Mutations in a minibinder against a DUF5615 domain-containing protein

Target, a DUF5615 domain-containing protein from Cystobacterineae: MKLLVDENLSPRLAVRLHARGLEAAHIVHLGKAGLTDPELWRLAFGRSEVVVTTNVGDFIVLARDCELHAGIIAFRVAGLSAEEQWMHLEPVVDHVLQRQLDLTNKLVEVWAVGEFSVSDLPAP

Starting binder, 87 residues: SEKKRRDEWLKRLFKKISAAVDEFKEFEAEPKVDGDTLTVSFKLITKSGKKFSQSFTFSIKGLSKQAIRRQIFKAYQEFNKIVAAAQ

Folding the sequences together gives this model.
């Protein structure tokens, strides 16, 4: 699993993901700050990367239009510190690694620490 | 027929996939269906003019749309590895 972290989330998430043995990039570390959501989507599609974002609405539309993506992990809670962002993301990572879950065409929505849902996007 | 609707859906899906990647000079993704056998073809011309073409063939018999999407994405990931290794 390879992940692309949106610029509105802490770059420390990419460091933490790398420490778990995952390939991860933060958009600022790629020198691509200021991308629109469609531009970020195309970048993630070309790199086969899971998008990690706080703005799920725009990515739901893009996922339905394309119908093919490596996955989306969306924070549905706002105002998180860098440490709180990791506390919310880590249970998702643990679940994916333990289950060997393929996030292709999956939407993961994170509501609270340890409270997340996994659904098909597009719907089956 | 169900197979006719599936095949039309595949044509629409591949138009969407082809439109999603526009950072190269040219990228095309095309399906060919023969019975329950899907051949996925990817073609790419880089900005430097280098050309790549690869096809992948697999059965879609009894697969849901989501399972077919996963197989197509797996083929796309393999194509991207081929392109990356040659650059």
């Amino acid at each position: 699993m390879k992940l692309l972290v949106d610029e509105n989330l802490s770059p420390r998430l990419a460091v933490r993901l790398h420490a778990r043995g995952l390939e991860a990039a933060h958009i600022v570390h790629l020198g691509k700050a200021g991308l629109t959501d469609p531009e970020l989507w195309r970048l993630a599609f070309g790199r086969s990367e899971v998008v990690v974002t706080t703005n799920v609405g725009d990515f739901i539309v893009l996922a339905r239009d394309c119908e093919l993506h490596a996955g989306i992990i969306a924070f549905r809670v706002a105002g998180l510190s860098a440490e709180e962002q990791w506390m919310h993301l880590e249970p998702v990572v643990d679940h994916v690694l333990q289950r060997q879950l393929d996030l292709t065409n999956k939407l993961v929505e994170v509501w609270a620490v340890g409270e997340f849902s996994v659904s098909d996007l597009p719907a089956p | 027929s169900e197979k006719k609707r599936r095949d039309e859906w595949l044509k629409r899906l591949f138009k969407k996939i082809s439109a999603a990647v526009d950072e190269f000079k040219e990228f095309e993704a095309e399906p060919k269906v023969d019975g329950d056998t899907l051949t996925v073809s990817f073609k790419l011309i880089t900005k430097s003019g280098k050309k790549f073409s690869q096809s992948f063939t697999f059965s879609i018999k009894g697969l849901s749309k989501q399972a077919i999407r996963r197989q197509i994405f797996k083929a796309y990931q393999e194509f991207n590895k081929i392109v990356a290794a040659a650059q």

The site combined a nonpolar patch around target F45 and L68 with charged target residues, including R42, D65, E67 and D120. The binder met it with its first helix (W9, L13, K16), the following loop (I17, A20, V21, D22) and its second helix (Q66, R69, R70, F73, Y76, N80). All structures and outcomes described here were computed, and none was measured. Each mutant was made from, and compared with, the best binder so far, called the baseline. Residues belong to the binder unless marked as the target's.

The first mutant, K4R, changed a first-helix lysine that had no stable contact with the target. The mutation was predicted to be inconsequential. The arginine made no lasting contact either, and probably just preserved a positive charge away from the interface.

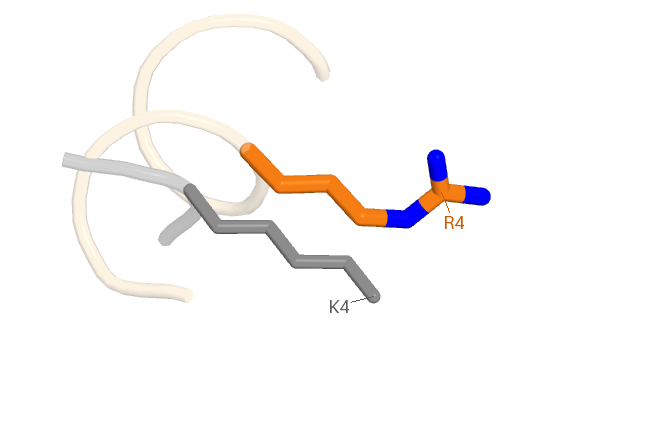
K4R, with the old side chain gray and the new one orange; target residues, blue in close-ups, are too distant to appear here. In every panel, a dashed line is a polar contact in that particular model; only those that persist from model to model count as bonds in the text.

D22L replaced a loop aspartate that lay against target R42 and formed a salt bridge with it. Neither mutant nor baseline emerged as the better predicted binder. Leucine still touched target R42, while R70 gained a salt bridge to target D102 and K16 lost its packing against target E67. The original charge pair seemed dispensable.

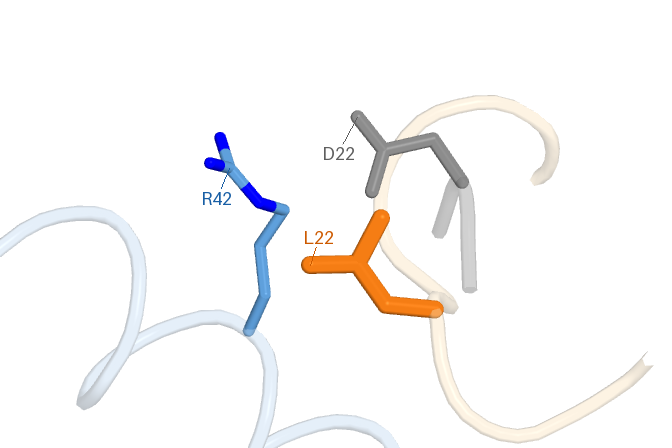
D22L beside target R42.

R70A shortened a second-helix arginine that touched target T104, hydrogen-bonded to its backbone and sat near the positive target K106. The change did not appreciably alter predicted affinity. Alanine made no persistent contact, so relief of charge repulsion may have offset the lost interactions.

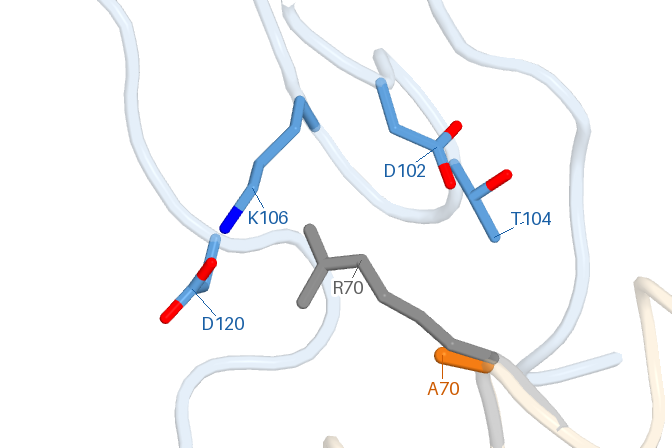
R70A with target D102, T104, K106 and D120.

D22L/I72K replaced both the aspartate paired with target R42 and a second-helix isoleucine that only grazed target L68. The pair greatly reduced predicted affinity, and the binder could not be placed reliably on the target. Since D22L alone had been neutral, I72K was the likely cause, perhaps because it put a charge where the binder needed nonpolar packing.

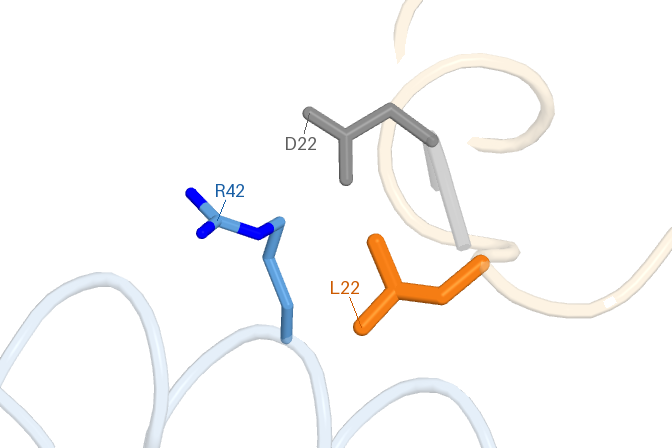
D22L, from the D22L/I72K mutant, with target R42.

Q66N shortened a second-helix glutamine that rested against target D120 and hydrogen-bonded to target N105 and the backbone of target P122. It left an about equally good binder in the prediction. Asparagine only brushed target D120, P122 and P124, while R70 gained a salt bridge to target D102. The glutamine's hydrogen bonds apparently added little or were compensated.

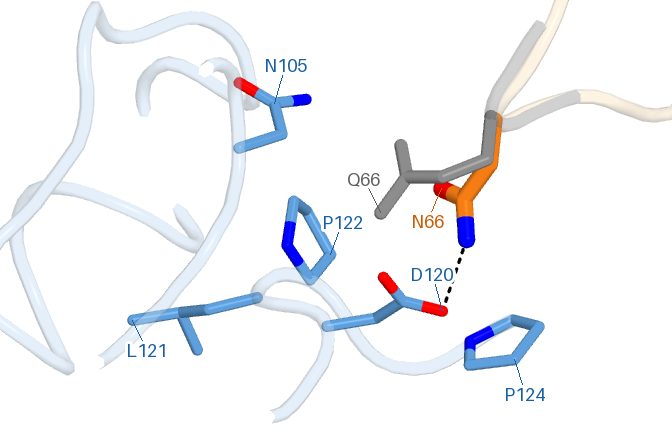
Q66N with target N105, D120, P122 and P124.

K16L replaced a first-helix lysine that lay along target D65, C66 and E67 and formed a salt bridge with the last of these. The computed effect was detrimental. Leucine still touched target C66 and E67 but lost the salt bridge and the contact with target D65, suggesting that this acidic stretch favored a positive partner.

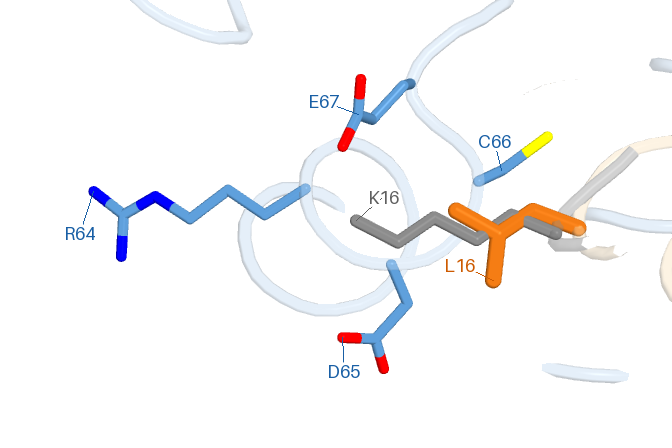
K16L with target R64, D65, C66 and E67.

W9G/Y76L changed two aromatic residues. W9 in the first helix had hydrogen-bonded to target E67, and Y76 in the second had leaned on target F45 and bonded to its backbone. The baseline was by far the better predicted binder, and the mutant had no dependable docked structure. Neither new side chain could form those hydrogen bonds, and glycine may also have loosened the helix, but the two effects could not be separated.

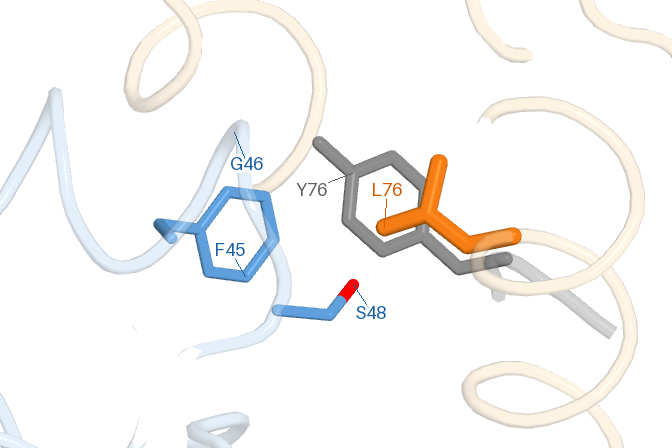
Y76L, from the W9G/Y76L mutant, with target F45, G46 and S48.

D22I/R69K altered the loop partner of target R42 and a second-helix arginine that paired with target E67 and touched target P122. Modelled affinity was essentially unchanged. Isoleucine stayed against target R42, and lysine kept the salt bridge to target E67 while adding a hydrogen bond to its backbone. Elsewhere, the Y76 hydrogen bond moved from the backbone of target F45 to that of target G46, and K16 lost its packing against target E67. Keeping the charge probably made lysine an adequate substitute.

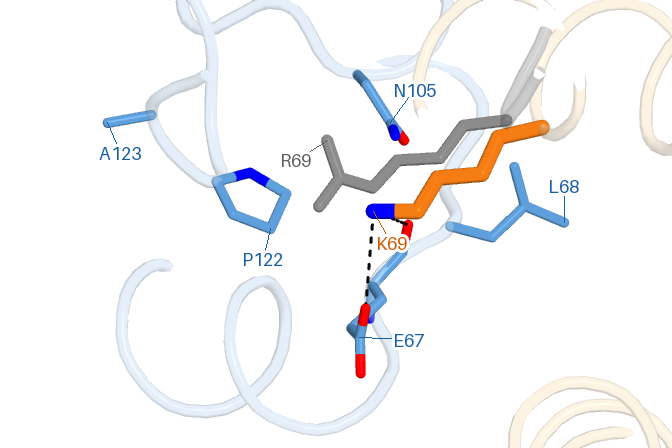
R69K, from the D22I/R69K mutant, with target E67, L68 and P122.

I72H changed the isoleucine at the fringe of target L68. The substitution reduced predicted affinity and left the binding arrangement uncertain. So marginal a contact did not explain the loss. With lysine also poorly tolerated, I72 may have served mainly to support the binder's own fold.

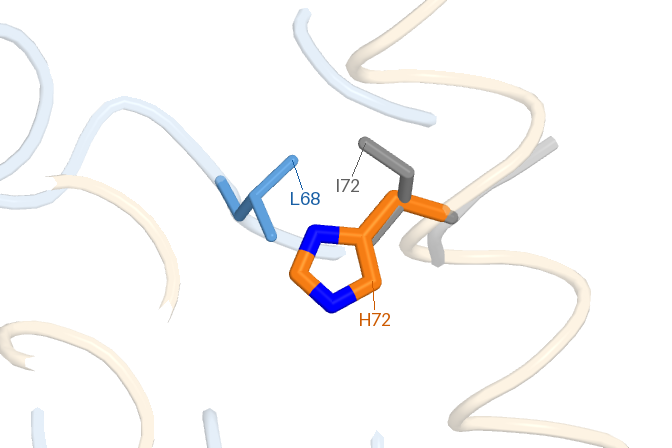
I72H near target L68.

R69L/Y76V replaced the arginine paired with target E67 and the tyrosine lying on target F45. The result was a weaker predicted binder whose contacts could not be assigned with confidence. Loss of the salt bridge, the aromatic side chain or both could have been responsible.

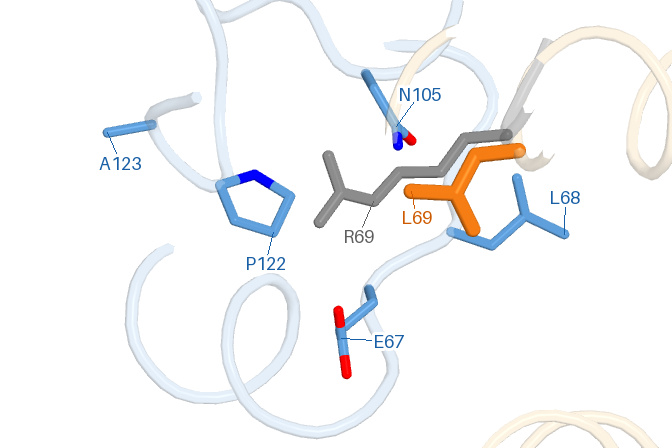
R69L, from the R69L/Y76V mutant, with target E67, L68 and P122.

L13K/I17L changed a first-helix leucine touching target E67 and a loop isoleucine touching target L68. The combination was predicted to be detrimental, and no reliable complex was obtained. Lysine might have disturbed nonpolar packing despite the nearby acid, although the altered shape at position 17 could also have mattered.

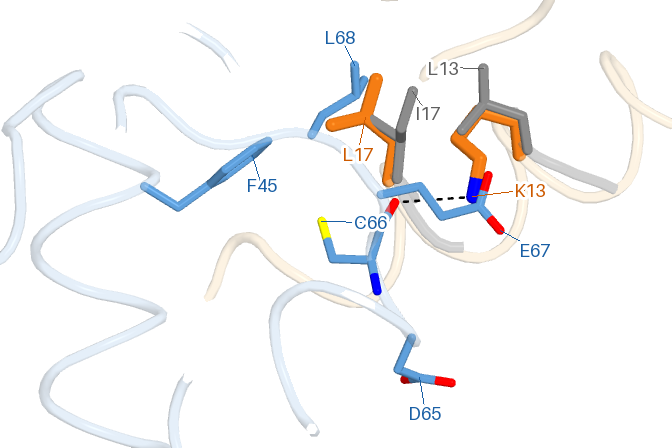
L13K/I17L with target F45, D65, C66, E67 and L68.

D22R reversed the charge of the aspartate paired with target R42. The prediction favored neither mutant nor baseline. Arginine made no sustained contact, but E23 took over the salt bridge to target R42 and F24 came against target L43. The loop appeared able to adjust, consistent with its tolerance of leucine and isoleucine at position 22.

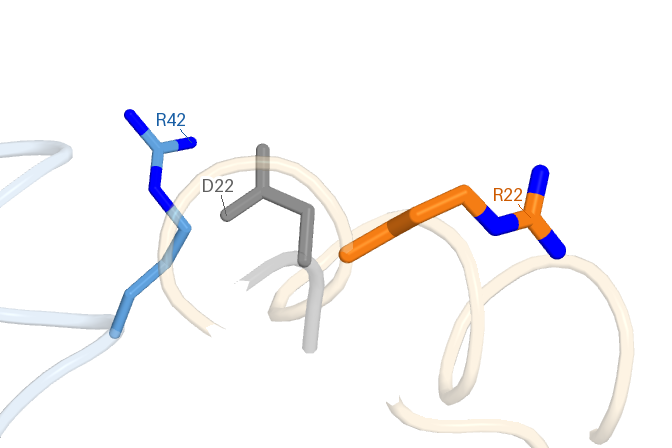
D22R with target R42.

I17Y/Q66R enlarged both the loop residue touching target L68 and the glutamine that met target N105, D120 and P122. Together they decreased predicted affinity, and the binder's position became uncertain. Either larger side chain may have crowded its surroundings, but neither was tested alone.

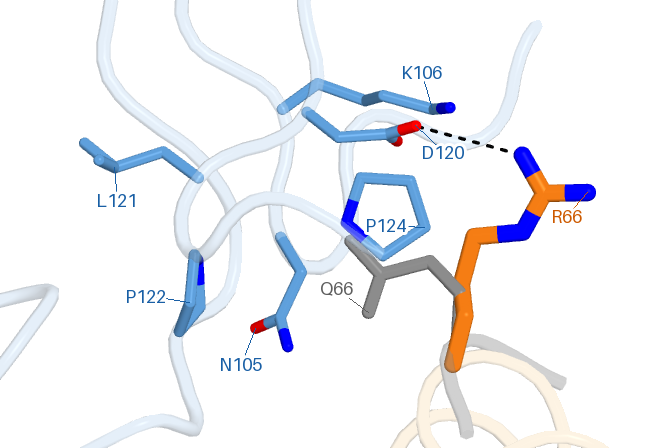
Q66R, from the I17Y/Q66R mutant, with target N105, K106, D120 and P122.

F73K replaced a second-helix phenylalanine nestled among target F45, S48, L68, H69, A70 and T104. The substitution lowered computed affinity and gave no trustworthy placement. This largely nonpolar pocket probably suited an aromatic ring better than a charged group that must shed water to enter.

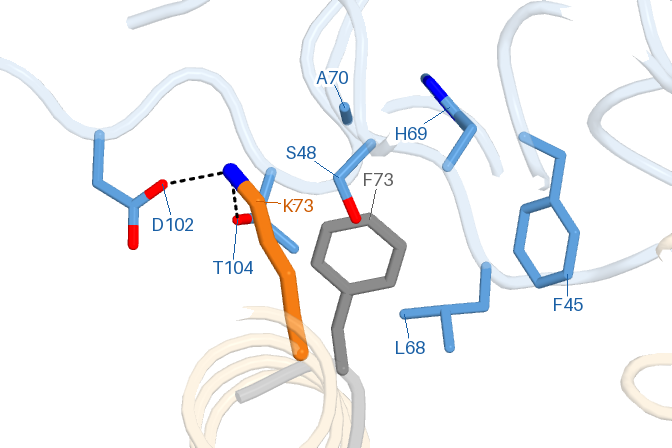
F73K with target F45, S48, L68, H69, A70 and T104.

K16R/Y76S changed the lysine paired with target E67 and the tyrosine against target F45. It left a binder expected to be weaker, with no well-defined interface. Arginine preserved the charge whereas serine gave up the ring, making Y76S the more plausible cause on chemical grounds, although no mutant isolated it.

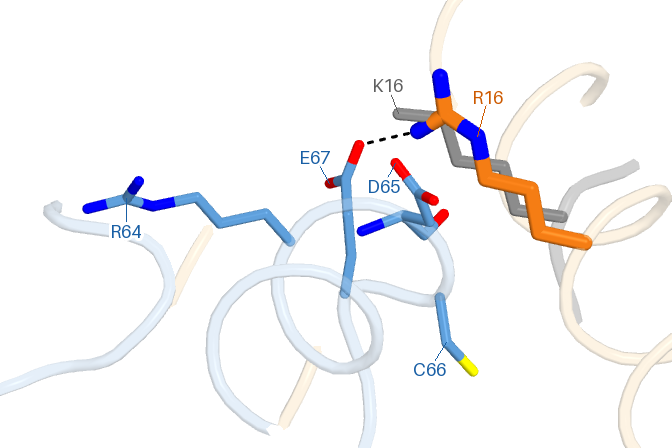
K16R, from the K16R/Y76S mutant, with target R64, D65, C66 and E67.

E23V replaced a loop glutamate that scarcely reached target L43. The predicted effect was beneficial, and this mutant replaced the starting design as the baseline. Valine settled against target R42, while D22 lost its salt bridge to that residue. Nonpolar contact with the arginine's long side chain may have been worth more than a charge pair competing with water.

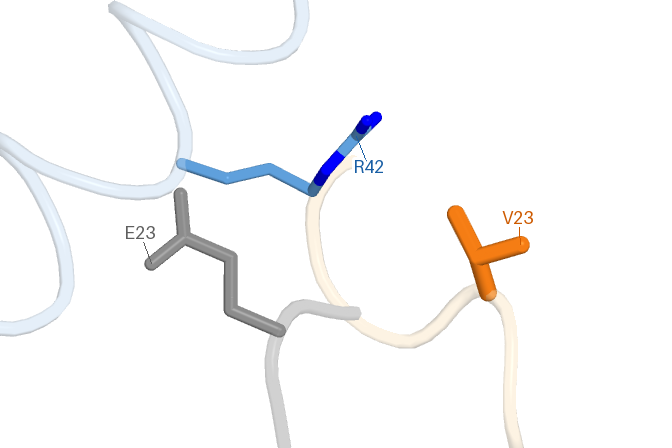
E23V with target R42, the old binder superimposed on the new pose.

Q66A/R69H changed two second-helix residues. In the baseline, Q66 hydrogen-bonded to the backbone of target P122, and R69 lay against target E67, L68 and P122, forming a salt bridge with the glutamate. The baseline was predicted to be much the better binder. Alanine held no stable contact, and histidine hydrogen-bonded to target N105 and the backbone of target E67 without forming the salt bridge. Loss of the positive charge would fit the earlier lysine and leucine mutants at position 69, although Q66A may have contributed.

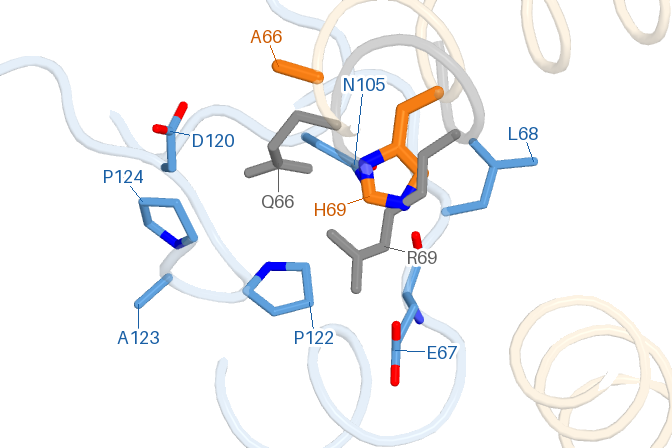
Q66A/R69H with target E67, L68, N105, D120 and P122.

I17R put a charged residue in place of the loop isoleucine touching target L68. The change increased predicted affinity, making I17R/E23V the baseline. Arginine itself had no consistent target contact. Instead, V23 gained contact with target G46, K74 formed a salt bridge with target D102, and V21 left target F45. The benefit may therefore have come indirectly, from a shift in how the binder sat.

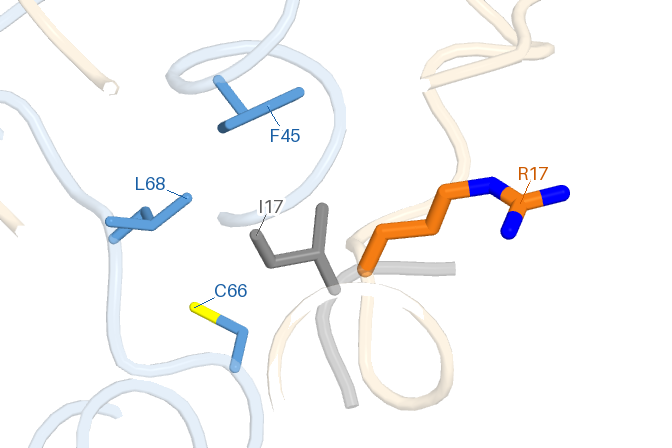
I17R with target F45, C66 and L68.

R17I/S18P restored the isoleucine and replaced the adjacent loop serine with proline; neither outgoing residue had a stable target contact. The pair enhanced predicted affinity and was carried forward. I17 lay against target F45 and L68, and P18 against target R42 and F45, while Q66 lost a contact with target P124. Isoleucine had been inferior to arginine beside S18, so the gain probably depended on proline, which may have both added nonpolar contact and stiffened the loop.

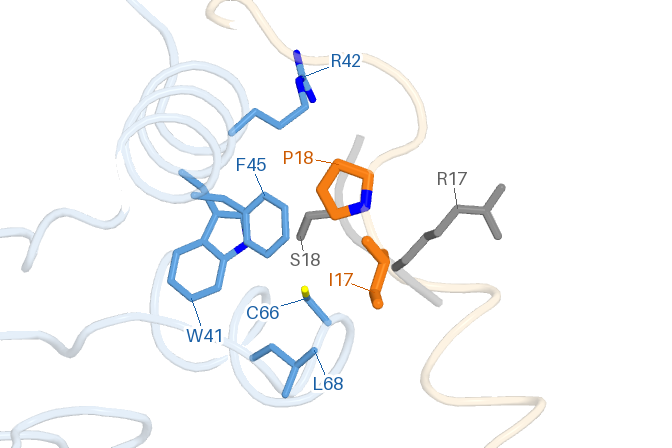
R17I/S18P with target W41, R42, F45, C66 and L68.

The best design overall carried S18P/E23V and was predicted to bind far better than the start: SEKKRRDEWLKRLFKKIPAAVDVFKEFEAEPKVDGDTLTVSFKLITKSGKKFSQSFTFSIKGLSKQAIRRQIFKAYQEFNKIVAAAQ

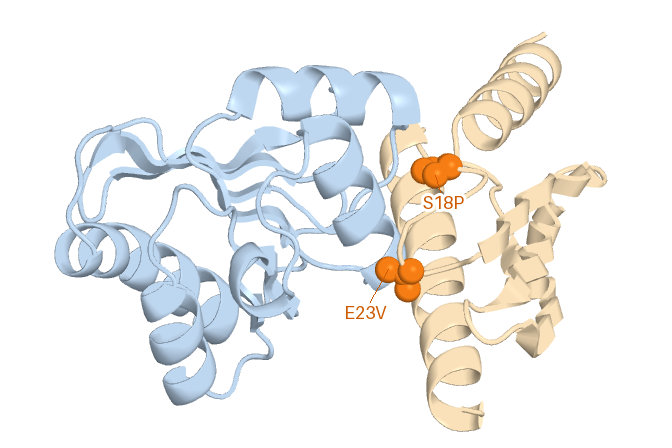
The whole final complex, with the target pale blue, the binder pale orange and the side chains changed by S18P/E23V as orange spheres.

Taken together, the predictions favored a binder that covered target F45 and L68 with nonpolar side chains. In the confidently modelled final complex, F73 filled the pocket bordered by both, while I17, P18, F27 and Y76 gathered around target F45 and L13 met target L68. An aromatic ring was preferred to lysine at position 73. Tyrosine at 76 also appeared valuable, although it was only changed in double mutants. Near the acidic target D65 and E67, the predictions favored positive residues: lysine at 16 and, on evidence from double mutants, arginine or lysine at 69.

The predicted gains came from the loop, where proline at 18 and valine at 23 ended up along the target helix, the valine against target G46 and R47. The preference at position 17 seemed to depend on its neighbor, and positions 4, 22 and 70 tolerated the changes tried, as position 66 did asparagine. The predictions argued against lysine at 73, polar or charged replacements for I72, loss of positive charge at 16 or 69, and smaller side chains at 76, and likewise against the combinations W9G/Y76L, L13K/I17L and I17Y/Q66R.